A phenylalanine stands out among the mostly polar and charged residues on one patch of a bacterial N-acetyltransferase. That patch is the target site here, and the binder is a nanobody of 126 residues. Every structure and outcome below is computed: interfaces are modelled and then rated, and no binding is measured.

Target sequence: MIFNTPLISPRLRIKPESIEDFNRFYVMSKDPEVMRWIGDGSIYHWSKETALKKYQASIVNRETTELGNLAVYARDPGLYIGWCGVTFSKFLDHAELGYRYCRDAWGQGYATEAAASVIAEIYKKTEMDRILACVHPQNLASIRVLEKLGFAYSHFQLSRSAGLELPVYALERDSFNGL

Starting nanobody: QVQLVESGGGLVQAGGSLRLSCAASGRELGLNRIGWFRQAQGKEREFVATIGWSSGKTYYTNSVKGRFTISRDDATNTVYLQMNSLKPEDTAIYYCAAKSTLLKADPTRPESYDYWGQGTQVTVSS

A model of the two together, with the target as the first chain:
Amino acid sequence: MIFNTPLISPRLRIKPESIEDFNRFYVMSKDPEVMRWIGDGSIYHWSKETALKKYQASIVNRETTELGNLAVYARDPGLYIGWCGVTFSKFLDHAELGYRYCRDAWGQGYATEAAASVIAEIYKKTEMDRILACVHPQNLASIRVLEKLGFAYSHFQLSRSAGLELPVYALERDSFNGL
Amino acid sequence: QVQLVESGGGLVQAGGSLRLSCAASGRELGLNRIGWFRQAQGKEREFVATIGWSSGKTYYTNSVKGRFTISRDDATNTVYLQMNSLKPEDTAIYYCAAKSTLLKADPTRPESYDYWGQGTQVTVSS
Repeated sequence: MIFNTPLISPRLRIKPESIEDFNRFYVMSKDPEVMRWIGDGSIYHWSKETALKKYQASIVNRETTELGNLAVYARDPGLYIGWCGVTFSKFLDHAELGYRYCRDAWGQGYATEAAASVIAEIYKKTEMDRILACVHPQNLASIRVLEKLGFAYSHFQLSRSAGLELPVYALERDSFNGL
Repeated sequence: QVQLVESGGGLVQAGGSLRLSCAASGRELGLNRIGWFRQAQGKEREFVATIGWSSGKTYYTNSVKGRFTISRDDATNTVYLQMNSLKPEDTAIYYCAAKSTLLKADPTRPESYDYWGQGTQVTVSS
């Protein structure tokens, strides 16, 4: 990865995923409210054993990728609260922001704070001028996070896996609100 | 692995035009930078033009500004160099090059690029 981890924000530490985080990751991935807007939902149906094997594989694969999802921790008391990252999206043919948080971490501005730290590092280290995000149209909380960062609506794009047109938001480098 | 295949070279009269193509294949090429370099007989390889993945941001060496245009078709992962108003001084082997890392590097330096095509000859007669 290109990141000099940990990334530090006022309330968060952002670093590569650790095997010690799997139990909280798994509980988050089984929460129907967290997964409400997730189109394919495959992890929701996996056994714990299958989920662990895939989680371990993602940790190993991290060494061969420049971008990727990062674990997000509350700095006090150091608790895993979710993940955030920018990855290549084949669906969008572009770099895409994604994140997911444990329900007990919602409503505190952590999604915006973490994404701001990740995007700032990407813009500092790369020539990337534009990042996309794809969000379910009824996921108003996620849309609000994107708007706070400076994302603007771009277009609808048909997702055959989700069975609907999804709004795509775009962040231009010059529109980024780094907070 | 990234593979690059150049085409479109040939012999042309001064003042004429050629269009070079670089067909790119390999993992995550949409995140890379692709450029053109050239090497004249007895000279070092020099920067010509380059185009960035996400922004489409382009850079040109001064001697080709206004005459050459680099462009990219993301759907086919093909980069083009439209060369107009060709001069005998443009005679060289033209190489397509790809930068596989997202990290910033000087895009005008050959050392910033880690994949190279085999080259295509452009000859401009007076």

Numbering runs sequentially along each chain and follows no antibody scheme. In the starting model, the binder's L31 in CDR1 rests on that phenylalanine, the target's F88, while CDR2 reaches the target's D129. CDR3 lies against the target's E66 and L67 and the stretch from K124 to T126. All substitutions are in the binder, and each mutant is built on the running best and compared with it.

## Mutant 1: R33S/S54A/S55T

The binder's R33, in CDR1, forms a salt bridge with the target's E127. In CDR2, S54 grazes the target's H94, M128 and R130, and S55 rests against D129. With all three replaced, the design ranks far worse and cannot be placed reliably on the target. Losing the charge pair is a plausible cause, but the CDR2 substitutions could matter as much.

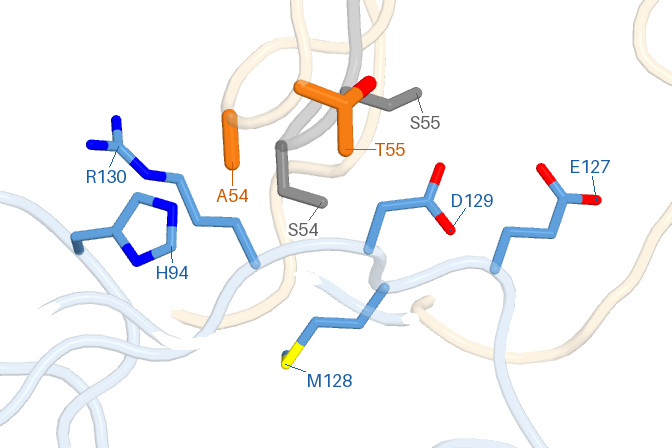
S54A and S55T near the target's H94, D129 and R130, with old side chains in gray, new ones in orange and target residues in blue. In every panel, a dashed line is a polar contact in that particular model; the text counts only contacts that most of the models share.

## Mutant 2: A105S

A105 in CDR3 only brushes the target's E127, and serine adds a hydroxyl to it. Predicted affinity is essentially unchanged, so the starting design stays. S105 makes no lasting contact, which suggests that the hydroxyl finds no useful partner.

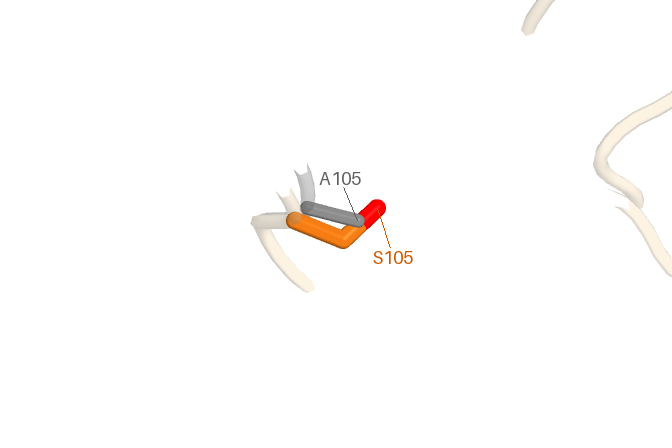
A105S, with no target residue close enough to be drawn.

## Mutant 3: S54N/S100G/L102V

Binder residues S54 and S100 touch the target lightly, the latter at E66. L102 in CDR3 lies against the target's E66, L67 and T126 and hydrogen-bonds to E66 through the backbone. Predicted affinity falls sharply, and no trustworthy binding mode emerges. Valine may be too short to replace leucine, and glycine may loosen the loop, but the effects cannot be separated.

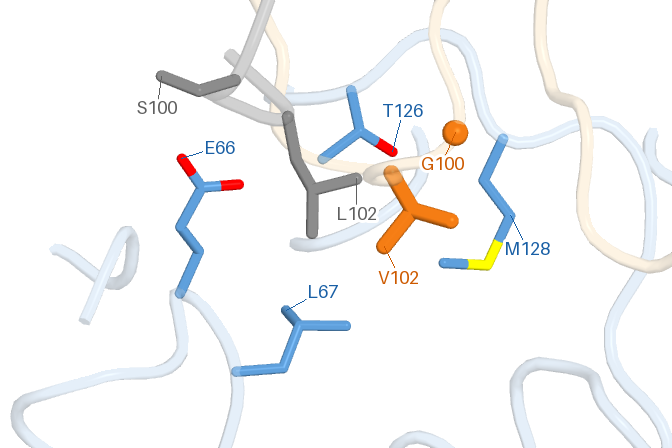
L102V and S100G beside the target's E66, L67, T126 and M128.

## Mutant 4: L102F

Here L102 alone changes, putting an aromatic ring where leucine meets the target's E66, L67 and T126. This mutant ranks far worse, with its position on the target uncertain. Both side chains are hydrophobic, so shape is the likely difficulty: a broad, rigid ring may not fit the space that leucine occupies.

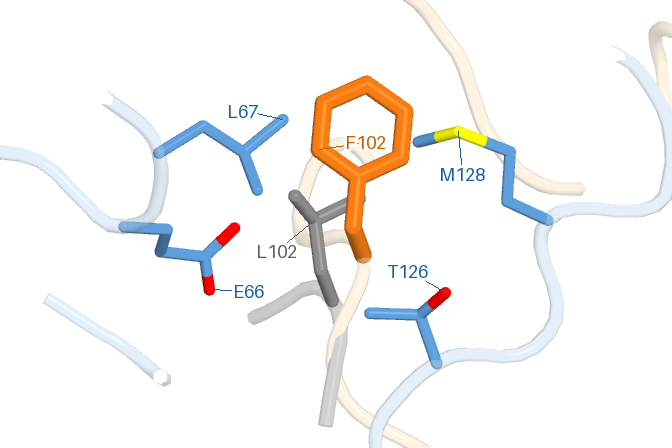
L102F among the target's E66, L67, T126 and M128.

## Mutant 5: L103Y

The next CDR3 residue, L103, sits against the target's I2 and K125. Tyrosine in its place lowers the predicted affinity, and the model settles on no clear arrangement. An isoleucine and the hydrocarbon stem of a lysine are natural neighbours for leucine, and they may accommodate a larger ring with a polar tip less well.

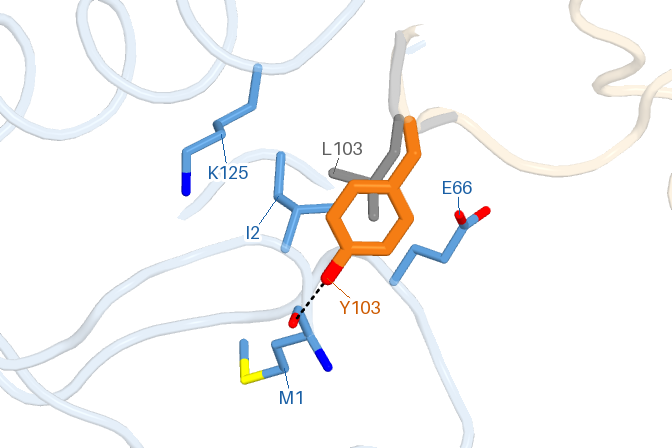
L103Y near the target's M1, I2, E66 and K125.

## Mutant 6: A105G

This substitution removes the methyl group of the binder's A105, which lies at the fringe of the target's E127. The ranking holds level, and the starting design remains the running best. Glycine keeps the same faint contact. Since serine is also tolerated, the methyl group appears to contribute little.

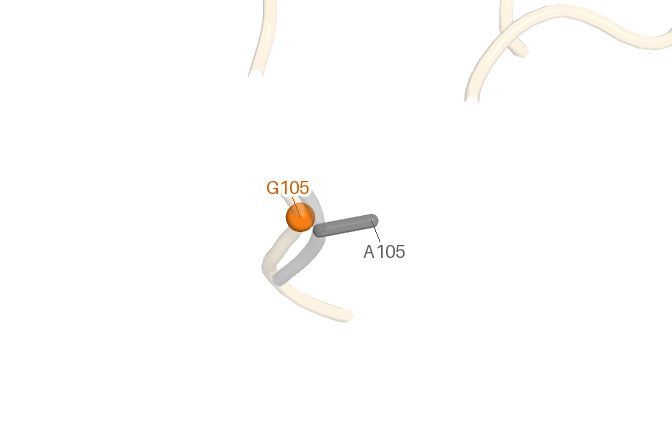
A105G, shown without target residues because none lies near enough.

## Mutant 7: E28R/G52H/A105G

Neither E28 in CDR1 nor G52 in CDR2 has a stable contact with the target, and A105 just reaches its E127. The triple mutant ranks better and becomes the running best, carrying all three substitutions forward.

R28 forms a salt bridge with the target's D93, H52 lies against E127, and G105 has no persistent contact. Turning a negative charge positive makes chemical sense beside an acidic surface, and histidine supplies a side chain where there was none. A105G is neutral alone, so the gain probably comes from E28R, G52H or both.

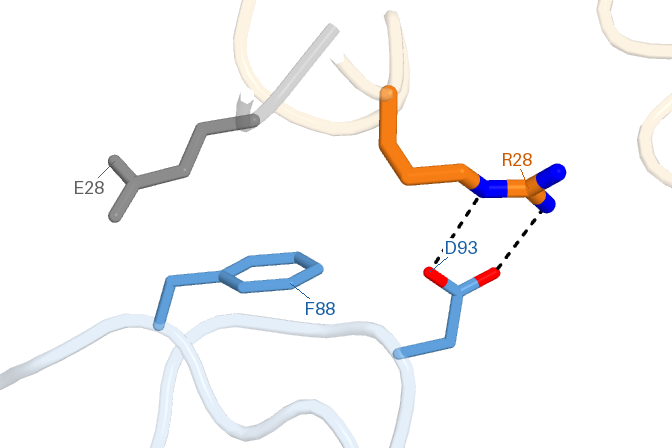
E28R near the target's F88 and D93, with the old binder laid onto the new pose.

## Mutant 8: K99R/L103R/P110A

Of these CDR3 residues, only L103 is in regular contact with the target, at I2 and K125. The design ranks far worse, and its docking becomes unreliable. Arginine at 103 would bring a positive charge toward the target's K125 and offer I2 a poorer hydrophobic partner. K99R and P110A could also disturb the loop's shape, so the cause remains open.

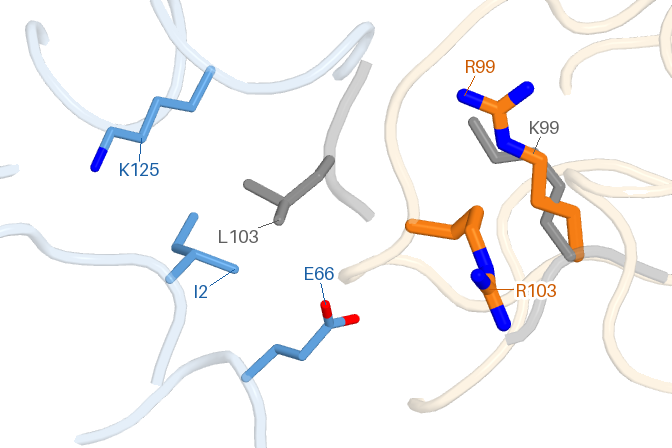
L103R and K99R, laid onto the earlier design's pose, with the target's I2, E66 and K125.

## Mutant 9: N32Y

N32 in CDR1 makes no sustained contact with the target, and tyrosine is considerably larger. Predicted affinity rises, and N32Y joins the running best.

Y32 makes no sustained contact either, but the nanobody shifts on the target. Its R28 exchanges the salt bridge with D93 for one with E66, and the backbone of its G30 now hydrogen-bonds to D93 and H94. The binder's H52 leaves E127, and its T101 loses a hydrogen bond to E66. The benefit seems to be indirect, perhaps through a change in how CDR1 is held.

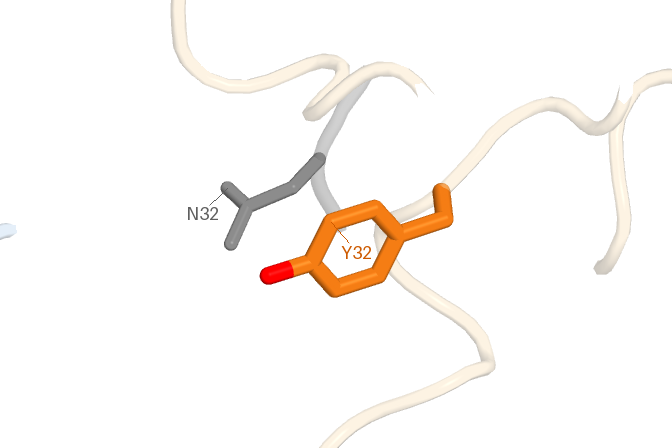
N32Y, with no target residue within drawing range.

## Mutant 10: L31T

In the running best, the binder's L31 nestles against the target's F88, H94 and A95. Threonine, which is shorter and more polar, brings a large fall in predicted affinity.

T31 retains only F88. The binder also loses the salt bridge from R28 to E66 and the hydrogen bonds from G30 to D93 and from S54 to R130, although T101 and L102 gain contact with the target's M128. A side chain that fills this spot probably helps to position the surrounding polar contacts.

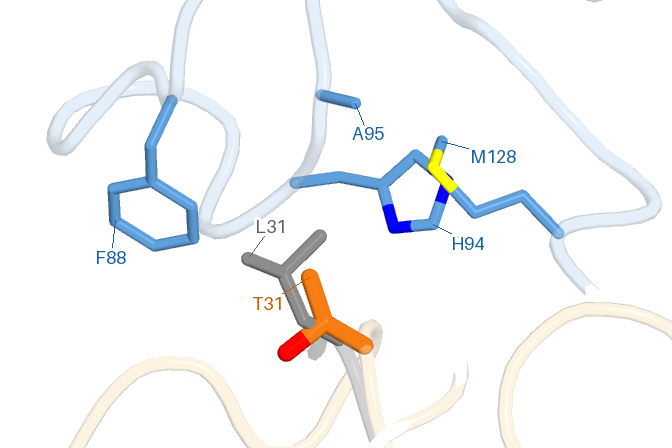
L31T beside the target's F88, H94, A95 and M128.

## Mutant 11: L31M

Methionine now replaces the same leucine against the target's F88, H94 and A95. The two designs rank about equally, and leucine is retained. M31 preserves each of those contacts. Taken with the threonine result, this suggests that the position needs a hydrophobic side chain with enough reach, but allows some freedom of shape.

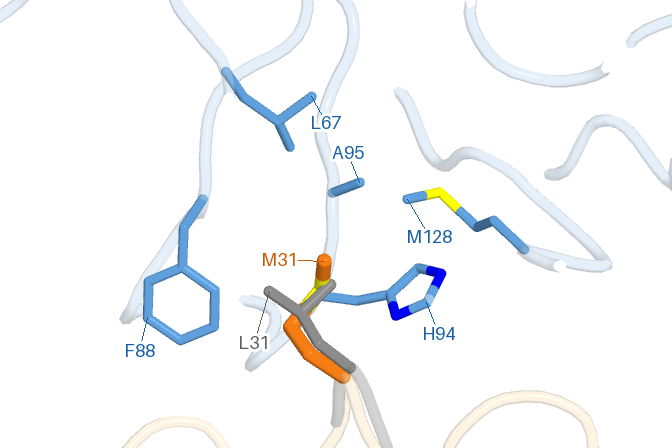
L31M among the target's L67, F88, H94, A95 and M128.

## Mutant 12: S54D

The binder's S54 now leans on the target's H94 and makes hydrogen bonds to R130, including one through the backbone. Aspartate introduces a negative charge near that arginine. The mutant ranks worse.

D54 hydrogen-bonds to H94 and touches R130, but forms no salt bridge. The binder's H52, S55 and K57 gain contacts at the target's E127 and D129, while the links from G30 to D93, L31 to H94 and T101's backbone to M128 are lost. The carboxylate seems to fit only by unsettling the rest of the interface.

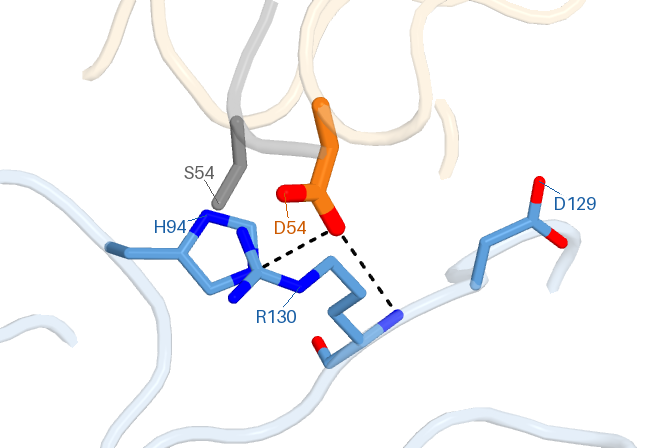
S54D near the target's H94, D129 and R130.

## Mutant 13: K57Y/T101S/G105L

K57 in CDR2 skims the target's D129 and D174, and G105 skims E127. The binder's T101 rests on E127 and makes backbone-to-backbone hydrogen bonds with E127 and M128. Predicted affinity drops steeply, leaving no dependable model of the complex. Serine may support that backbone pairing less well, leucine may crowd position 105, or the lysine's charge may be missed near the aspartates.

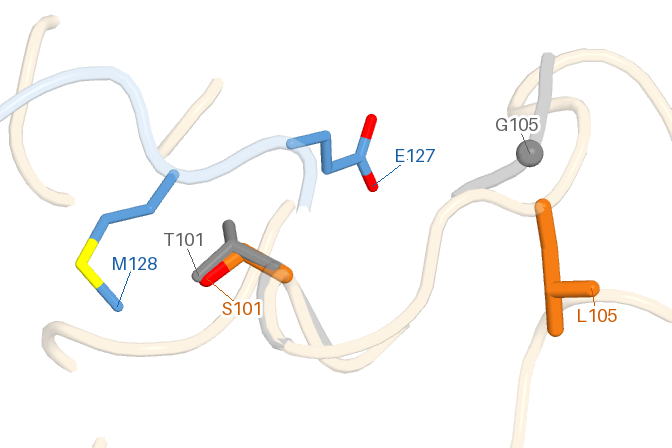
T101S and G105L next to the target's E127 and M128.

## Mutant 14: L31P/W53F/K104R

The binder's L31 contacts the target's F88, H94 and A95, and W53 in CDR2 grazes D93. K104 in CDR3 lies along the target's K125 and T126 and hydrogen-bonds to the backbone of K124. Together, the substitutions rank far worse and give no well-defined complex. Proline is a reasonable suspect because it shortens the side chain and constrains the CDR1 backbone, though none of the three is tested alone.

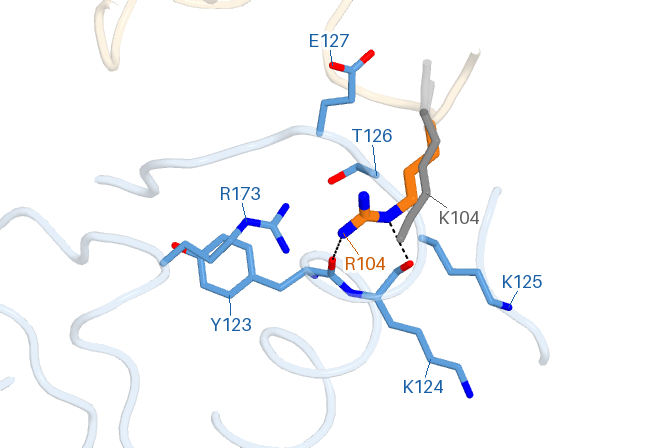
K104R beside the target's stretch from Y123 to E127 and its R173.

## Mutant 15: G30D/S55W/L102I

The backbone of the binder's G30 hydrogen-bonds to the target's D93 and H94. S55 hydrogen-bonds to D129 and touches R130, and L102 rests on E66 and L67. A large loss of predicted affinity follows, and the nanobody's placement is unresolved. Each change could contribute: aspartate brings like charge toward D93, tryptophan replaces a small hydroxyl-bearing residue with a bulky one, and isoleucine branches closer to the backbone than leucine.

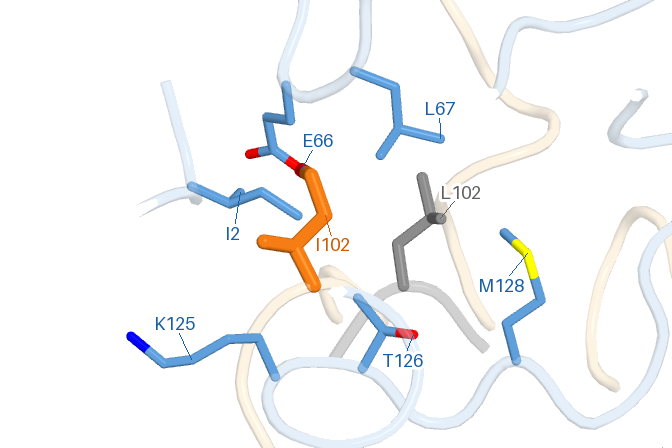
L102I surrounded by target residues including E66, L67, T126 and M128.

## Mutant 16: R28Q/L29H/G30Y

These are consecutive CDR1 residues. R28 pairs with the target's E66 and lies against F88, L29 brushes D93, and G30 offers its backbone to D93 and H94. The mutant ranks far worse, with no convincing fit to the target. Glutamine cannot form the salt bridge, and tyrosine may obstruct the close approach that glycine allows, but the blame cannot be assigned to one substitution.

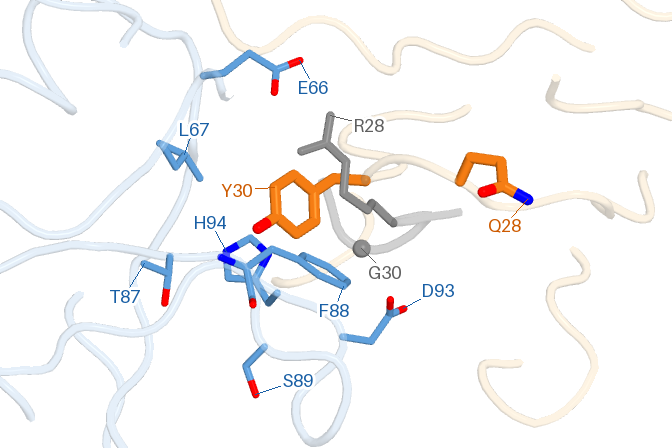
G30Y and R28Q, laid onto the earlier design's pose, near the target's E66, F88, D93 and H94.

## Mutant 17: S54E

Glutamate, one carbon longer than aspartate, replaces the serine that touches the target's H94 and hydrogen-bonds to R130. Predicted affinity falls a long way.

E54 does form a salt bridge with R130, and the binder's H52, S55 and T101 gain contacts along the target's E127 to D129. However, G30 loses its hydrogen bonds to both D93 and H94, and L31 parts from H94. With either acidic residue at 54, the apparent price is a poorer seating of CDR1, which even a salt bridge does not repay.

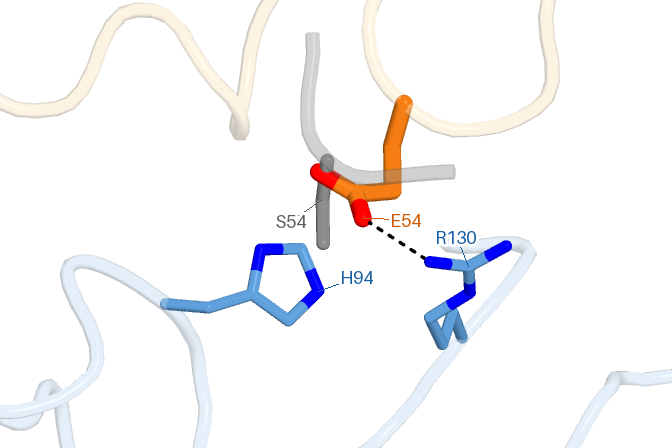
S54E beside the target's H94 and R130.

## Mutant 18: L29F/S54T/T101N

The binder's L29 lightly touches the target's D93, S54 engages H94 and R130, and T101 rests on E127 while pairing with the backbone of E127 and M128. This combination ranks far worse.

F29 still only grazes D93. T54 keeps the backbone hydrogen bond to R130 but loses the other bond to it, and gains a hydrogen bond to H94 and contact with the target's L132. N101 preserves the backbone pairing and now lies against M128. These modest changes do not explain so large a fall.

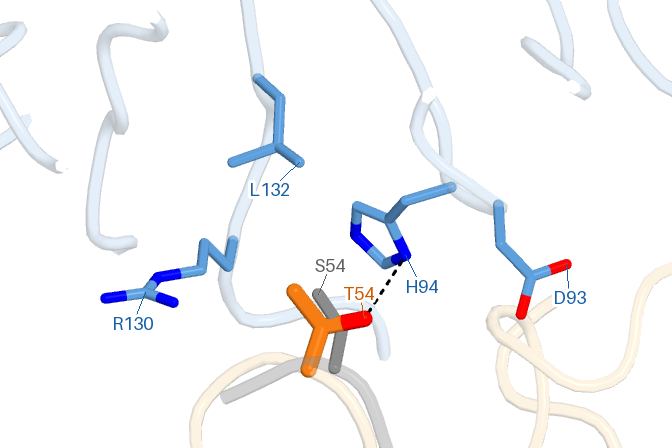
S54T near the target's D93, H94, R130 and L132.

## What the target wants

The best design overall is mutant 9, which carries E28R/N32Y/G52H/A105G. It ranks far better than the starting nanobody, and its predicted interface is of moderate confidence.

Final nanobody: QVQLVESGGGLVQAGGSLRLSCAASGRRLGLYRIGWFRQAQGKEREFVATIHWSSGKTYYTNSVKGRFTISRDDATNTVYLQMNSLKPEDTAIYYCAAKSTLLKGDPTRPESYDYWGQGTQVTVSS

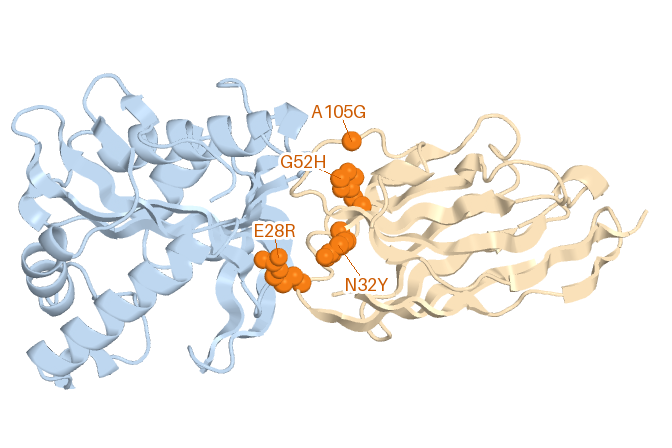
The whole final complex, with the target in pale blue, the binder in pale orange and the side chains that differ from the start as orange spheres.

In CDR1, the predictions favor leucine or methionine at 31 against the target's F88, H94 and A95. Arginine at 28 supplies a positive charge for the target's E66, and glycine at 30 brings the backbone up to D93 and H94, although neither is tested alone. Tyrosine at 32 helps, apparently by changing how the nanobody sits.

In CDR2, they favor a small, neutral serine at 54 for the target's H94 and R130, with the binder's H52 and S55 meeting D129. In CDR3, the favored design pairs the backbone of T101 with the target's E127 and M128, sets leucine 102 against E66 and L67, and extends K104 to the backbone of K124. Position 105 accepts alanine, serine or glycine in the starting design.

The predictions argue against threonine at 31, acidic residues at 54, and aromatic replacements for the leucines at 102 and 103. They also disfavor a new charge pair that comes at the expense of the backbone hydrogen bonds and close packing already in place.